The target is a CheW-like domain-containing protein from an unclassified Scytonema.

Target sequence: MLMDVSNEISIDAESGMMLPLPLLQHHYILTEIGQQQIVFPSRWVAEIMLVKRLQILTLPCYSPILLGVTHHQGDVVPLISSSIFLSENPGQPVRSAFTEVLHVVRLNRVTEKLAGVGIVVDRVIGNISETQDSAPELTRRQFQLQDIPDQVWQPQR

Starting minibinder sequence: SYSIAHEFLRDFLEFLREQIDVMSEKEKEEKLKELRKMLRFLPSLSPDIRKEIEELIREIESA

Co-folded model of the target and the binder:
Amino acid sequence: MLMDVSNEISIDAESGMMLPLPLLQHHYILTEIGQQQIVFPSRWVAEIMLVKRLQILTLPCYSPILLGVTHHQGDVVPLISSSIFLSENPGQPVRSAFTEVLHVVRLNRVTEKLAGVGIVVDRVIGNISETQDSAPELTRRQFQLQDIPDQVWQPQR
Amino acid sequence: SYSIAHEFLRDFLEFLREQIDVMSEKEKEEKLKELRKMLRFLPSLSPDIRKEIEELIREIESA
Repeated sequence: MLMDVSNEISIDAESGMMLPLPLLQHHYILTEIGQQQIVFPSRWVAEIMLVKRLQILTLPCYSPILLGVTHHQGDVVPLISSSIFLSENPGQPVRSAFTEVLHVVRLNRVTEKLAGVGIVVDRVIGNISETQDSAPELTRRQFQLQDIPDQVWQPQR
Repeated sequence: SYSIAHEFLRDFLEFLREQIDVMSEKEKEEKLKELRKMLRFLPSLSPDIRKEIEELIREIESA
């Protein structure tokens, strides 16, 4: 069965047909980077990885935003530094207290050109849901695919 | 299923190949060190990419 007949289960139980509750609800992976909370739409996340820094191969000729690559379950995973979320001070060091093991949000296929890419965060806090696109916390920001500049993938001189 | 990393690595190797003619001897040594490290560090490389790395190493050594 290629169709998920049960996907309509998310219809509002009370008024069912007028305003389905799932359309008013968003599910996120909540993370911390510096003083910010960064949320990832759960539908974009394939898995959470723990990556030892010693298992990261840096590549020459790339922006420092591309931290390097690691091996994971038969795949090569590019890793994007959390420094991109510190845009006011992009050279500001990420938390050194986590230098030995990095927490990584790996993006899934729905992100297309970023499929399989790992986004480094300081800590994964957990899962949250927000209804009706509630006003986000002032310190909370949603990850956007365009936060990763295309030139990150292009080697430089 | 996740093929982005292989396209990315091929682009990197082609970039290095285009730079061989302008690498200093020191740059060649550094790039050879990095390419050999890739072969040891990334055991899941496809046979095609592994061959491309090995060929590039030979090209740099002979340039």

All structures and outcomes here are computed predictions, and no affinity is measured.

## Trial 1

Phe12Trp underperforms the starting design in silico. Phe12, in the binder's first helix, rests against target Pro60 and Tyr62, whereas the tryptophan variant cannot be placed reliably on the target. The larger ring may be hard to accommodate in this sequence context.

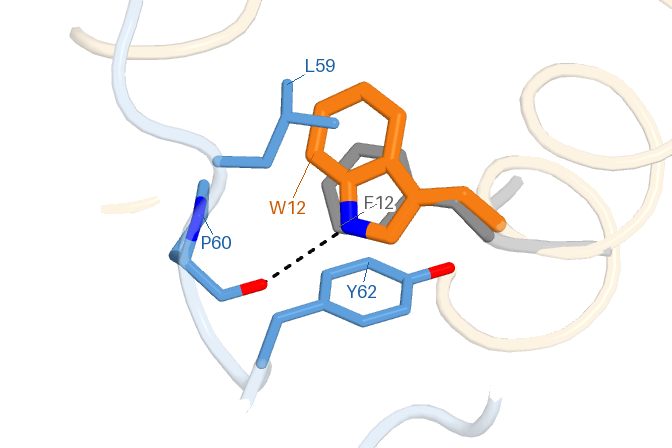
Phe12Trp near target Leu59, Pro60 and Tyr62, with the old side chain in gray, the new one in orange and target residues in blue. Dashes in these pictures mark polar contacts in a single prediction; some don't hold up in repeat predictions, and the text doesn't count them.

## Trial 2

The calculation disfavors Met38Phe. Met38, in the binder's second helix, lies against target Leu57, and the variant has no dependable binding geometry. A flexible nonpolar chain plausibly fits here more easily than a rigid ring.

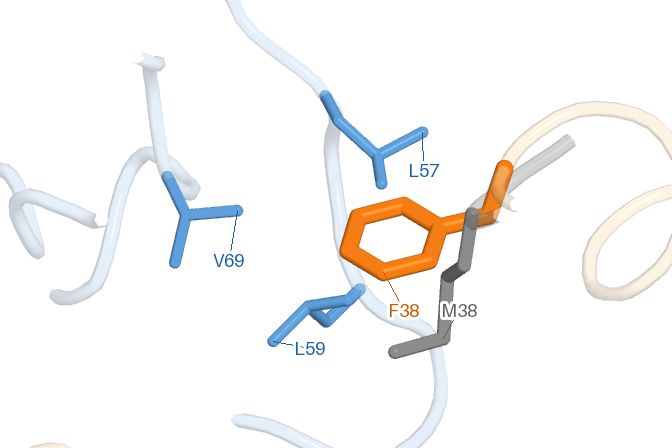
Met38Phe laid onto the earlier design's pose, with target Leu57, Leu59 and Val69.

## Trial 3

Ala5Leu/Met38Phe underperforms by a wide margin. Ala5, in the first helix, sits against target Val76 and Pro78, and the variant's placement is again uncertain. The loss exceeds that of Met38Phe alone, suggesting that leucine crowds a site sized for a methyl group.

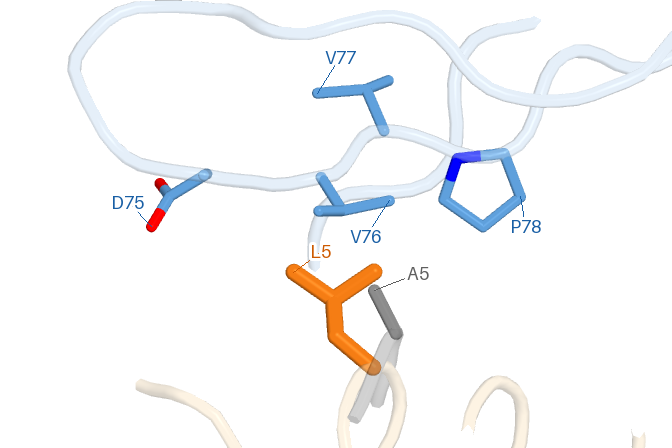
Ala5Leu beside target Asp75, Val76, Val77 and Pro78.

## Trial 4

Ile4Pro/Gln19Glu is favored by the calculation and becomes the running best. Ile4 only grazes target Lys113, Ala115 and Val117, while Pro4 settles against Leu114 and Val117. Gln19 has no persistent partner, but Glu19 forms a salt bridge with target Arg157. Binder Tyr2 gives up contacts with target Arg106, Ala115 and Gly116.

Proline is often tolerated at the start of a helix, and glutamate complements arginine's charge. Either substitution, or both, could account for the gain.

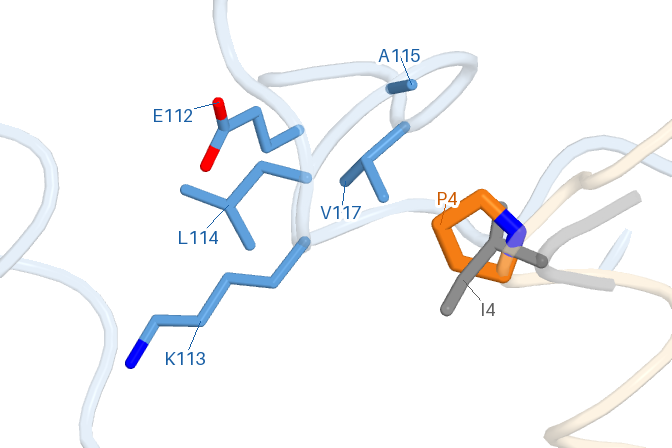
Ile4Pro with target Glu112, Lys113, Leu114, Ala115 and Val117.

## Trial 5

Phe15His/Met38Arg is strongly disfavored relative to the running best. Binder Phe15 lies against target Cys61, Pro155, Gln156 and Arg157, and Met38 against Leu57 and Leu59. The variant yields no trustworthy complex. Both substitutions put polar groups at nonpolar contacts, a likely cost that cannot be divided between them.

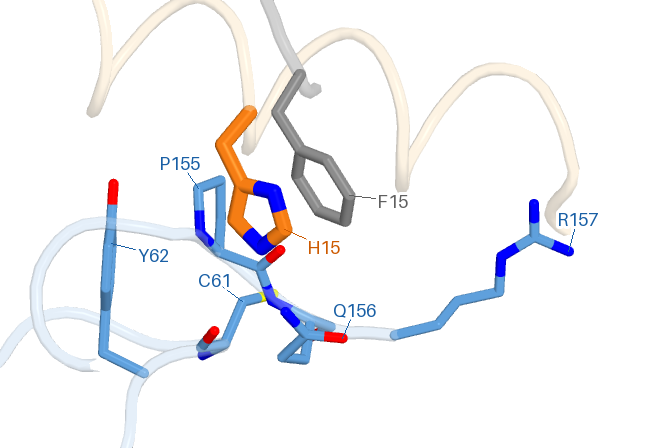
Phe15His laid onto the earlier design's pose, with target Cys61, Tyr62, Pro155, Gln156 and Arg157.

## Trial 6

Phe8Val underperforms in silico. Phe8, in the first helix, occupies a hydrophobic site formed by target Leu59, Tyr62, Leu66, Val69 and Trp153. Valine keeps only Tyr62 and Trp153, and binder Met38 loses target Leu59. Backbone hydrogen bonds from binder positions 8 and 12 to Tyr62 appear, but apparently cannot compensate for an underfilled site.

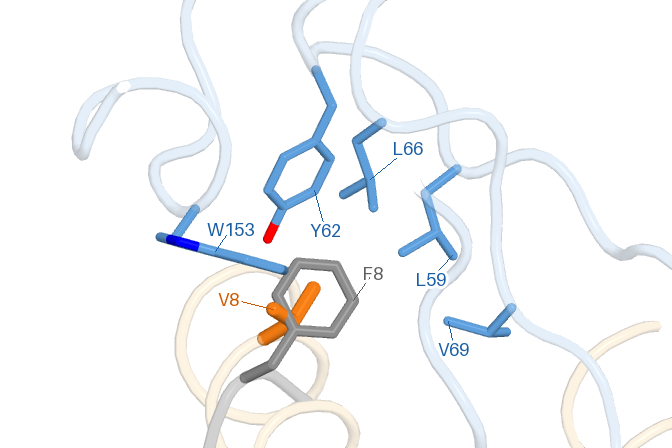
Phe8Val among target Leu59, Tyr62, Leu66, Val69 and Trp153.

## Trial 7

The calculation strongly disfavors Leu9Val. Leu9, in the first helix, brushes target Leu59 and Val76. Valine retains only the light contact with Val76, and binder Met38 again loses Leu59. These small changes do not explain so large a loss, although valine's lower helix propensity may contribute.

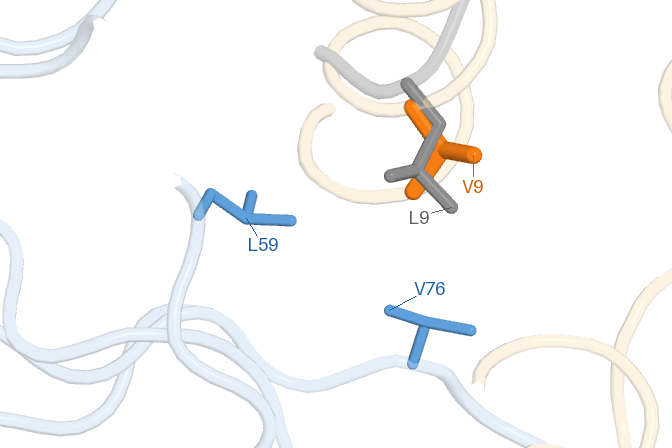
Leu9Val near target Leu59 and Val76.

## Trial 8

Ala5Gly/Lys31Thr is disfavored. Glycine loosens the binder's contact with target Val76 and Pro78, and threonine, in the second helix, loses lysine's marginal contact with target Cys61.

Elsewhere, binder Glu27 gains a salt bridge with Arg157, Phe12 reaches Leu59 as Met38 leaves it, and Leu42 shifts from Val69 to His71. Poorer packing or a less stable helix could be responsible, but neither substitution is isolated.

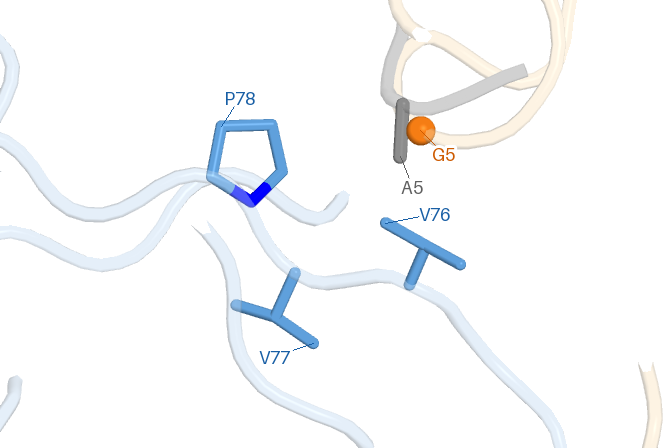
Ala5Gly beside target Val76, Val77 and Pro78.

## Trial 9

Glu34Ile outperforms the running best and is carried forward. Both side chains reach from the second helix to target Pro60, but isoleucine offers the proline ring a wholly nonpolar partner, which probably suits it better than a charged one. Binder Ser3 and Pro4 also gain contacts with target Lys113 and Trp153, respectively, while Met38 loses Leu59.

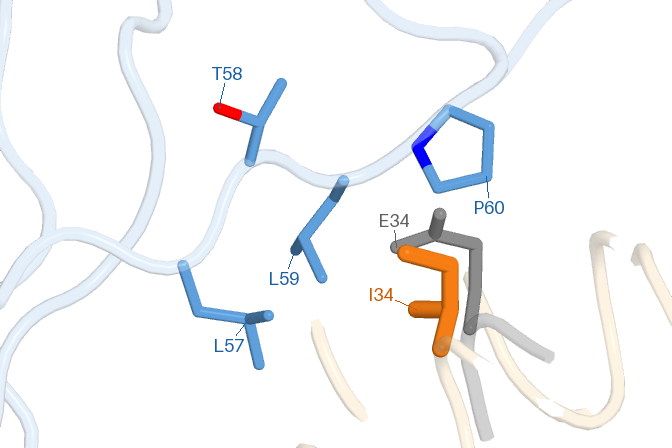
Glu34Ile with target Leu57, Thr58, Leu59 and Pro60.

## Trial 10

Phe12Trp is favored this time and joins the running best. Tryptophan keeps phenylalanine's contacts with target Pro60 and Tyr62, extends to Leu59 and forms a hydrogen bond to the Pro60 backbone, which phenylalanine's ring cannot do. Binder His6 gains target Lys113, while Phe8 stops resting against Tyr62.

The same substitution underperforms in trial 1, so its value depends on Pro4, Glu19 or Ile34, or some combination of them. Ile34 is a plausible contributor because it also touches Pro60.

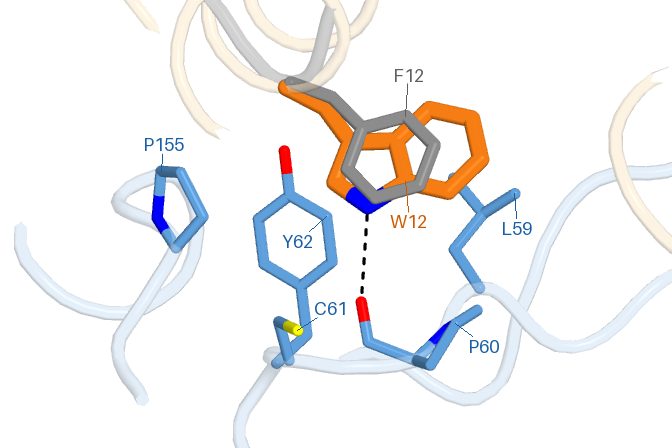
Phe12Trp with target Leu59, Pro60, Cys61, Tyr62 and Pro155.

## Trial 11

Phe8Val/Phe41Arg underperforms in silico. Val8 touches target Tyr62 and Trp153 but relinquishes Leu59, Leu66, Val69 and Pro78. Binder position 41, in the second helix, stays peripheral: phenylalanine skims target His71, and arginine skims Leu54, Ile56 and His71.

Binder Ser3 loses Lys113, and Pro4 moves from Trp153 to Leu114, Ala115 and Val117. The outcome agrees with the cost of Phe8Val in trial 6 and leaves the effect of Arg41 unresolved.

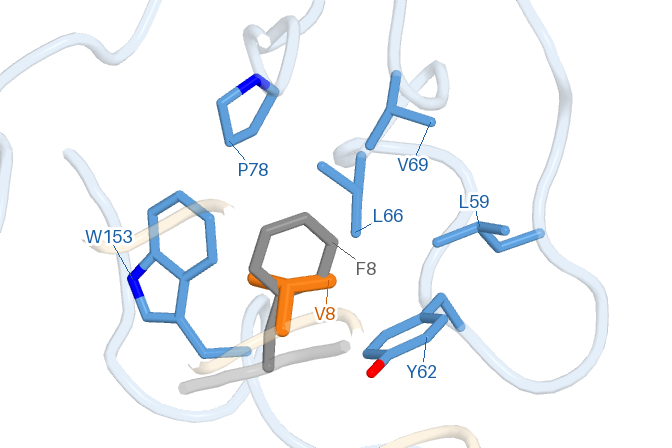
Phe8Val with target Leu59, Tyr62, Leu66, Val69, Pro78 and Trp153.

## Trial 12

Phe8Val/Leu56Ala is heavily disfavored. Val8 keeps the backbone hydrogen bond to target Tyr62 but none of phenylalanine's hydrophobic contacts. Binder Ser3 and His6 lose their hydrogen bonds to the target backbone, while Ala5 gains Pro78 and Leu9 gains Leu59 and Val76.

Binder position 56, in the third helix, has no lasting target contact in either form. Shortening it might weaken the binder's own fold, although this is not tested separately.

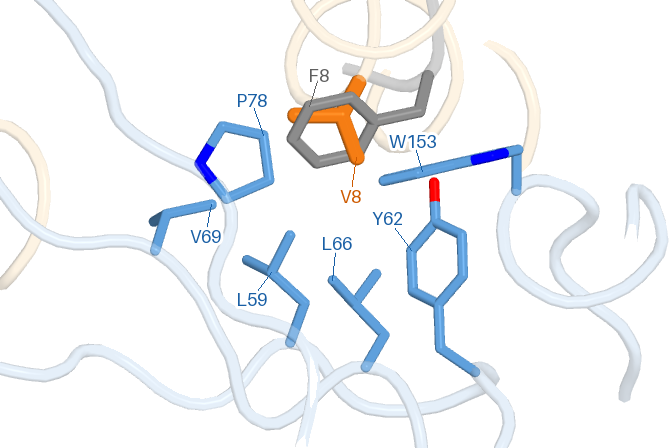
Phe8Val amid target Leu59, Tyr62, Leu66, Val69, Pro78 and Trp153.

## Trial 13

Asp11Tyr/Phe15Lys falls far below the running best in silico. Tyr11, in the first helix, spreads beyond aspartate's faint contact with target Pro155 but only grazes its neighbors, including Tyr62 and Trp153. Lys15 keeps Pro155 and loses Cys61, Gln156 and Arg157.

The salt bridge between binder Glu19 and Arg157 also disappears. Removing an aromatic ring and making the binder more positive near this arginine may both be costly.

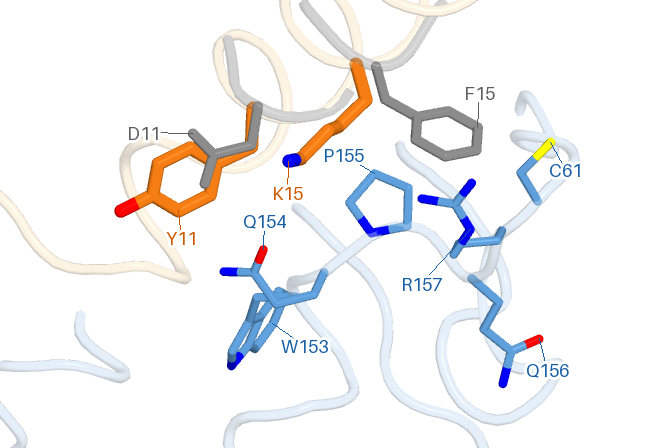
Asp11Tyr/Phe15Lys with target Cys61, Trp153, Gln154, Pro155, Gln156 and Arg157.

## Trial 14

The calculation disfavors Ile34Phe by a large margin. Phenylalanine extends isoleucine's contact with target Pro60 to Leu57, Thr58 and Leu59. Binder Phe41 gains target Gln55, Ile56 and Leu57, while Lys31 loses Pro60. The broader contact does not explain the loss, but the bulky ring may shift the second helix into a poorer arrangement.

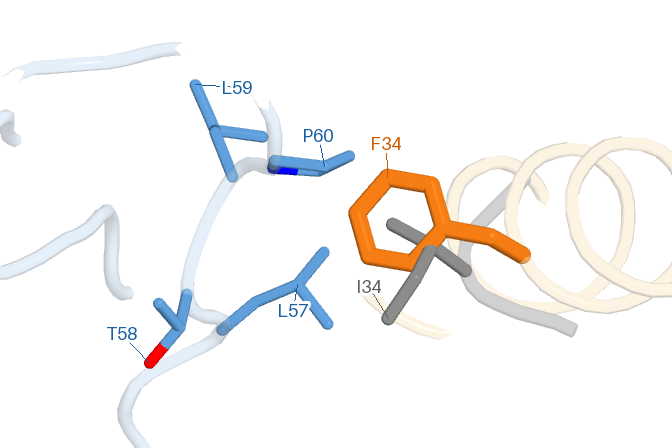
Ile34Phe against target Leu57, Thr58, Leu59 and Pro60.

## Trial 15

Glu52Ala performs about the same as the running best and is not carried forward. Neither side chain at this third-helix position engages the target, and both suit a helix, consistent with a neutral outcome.

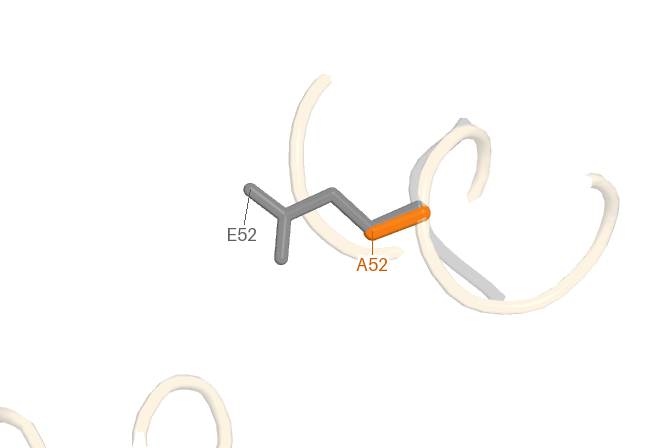
Glu52Ala, with no target residue close enough to be drawn.

## Trial 16

Ala5Gly, on its own, markedly underperforms. Ala5 now rests against target Trp153, whereas glycine makes only glancing contact with Val76 and Pro78. Binder Ser3 loses Lys113 and Pro4 loses Trp153, despite new contacts from Phe8 to Tyr62, Leu9 to Val76 and Val22 to Arg157. Removing the methyl group probably both loosens the fit and makes the start of the helix more flexible.

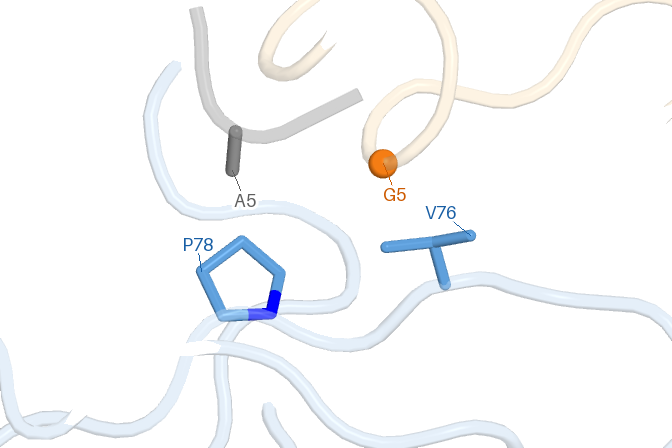
Ala5Gly with the old binder laid onto the new pose, beside target Val76 and Pro78.

## Final design

The overall best design comes from trial 10 and carries Ile4Pro/Phe12Trp/Gln19Glu/Glu34Ile. It far outperforms the starting design in silico, and its interface is predicted with confidence.

Final sequence: SYSPAHEFLRDWLEFLREEIDVMSEKEKEEKLKILRKMLRFLPSLSPDIRKEIEELIREIESA

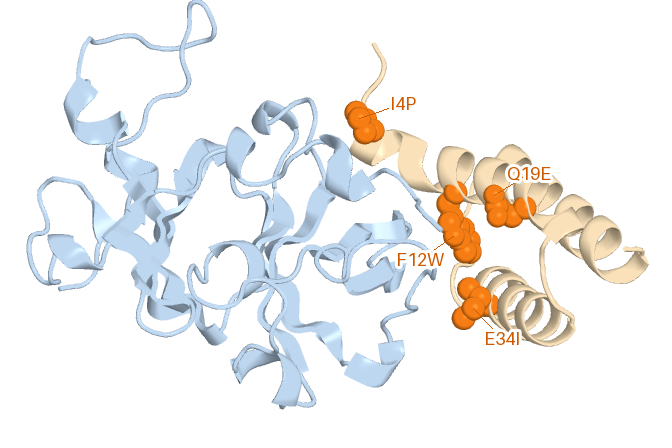
The whole final complex, with the target in pale blue, the binder in pale orange and side chains that differ from the start as orange spheres.

The predictions favor a row of aromatic side chains along the binder's first helix. Phe8 fills the site formed by target Leu59, Leu66, Val69, Pro78 and Trp153. Trp12 covers Leu59, Pro60 and Tyr62 and bonds to the Pro60 backbone, although it is favored only after the earlier substitutions. Phe15 lies against Cys61 and Pro155 through Arg157.

At the ends of this row, the calculation favors Pro4, near target Trp153, together with Glu19, paired with Arg157. It also prefers alanine at binder position 5 and leucine at position 9.

On the second helix, medium-sized nonpolar side chains fare best: Ile34 against target Pro60, and Met38 against Leu57 and Leu59. Binder Leu42 through Leu45 complete the modelled interface around target His71 and Val76, but are not varied.

The predictions argue against valine at binder positions 8 and 9, glycine or added bulk at position 5, and phenylalanine at 34 or 38. Polar or positively charged side chains at 15 and 38 also appear unsuitable, although they are tested only in combinations.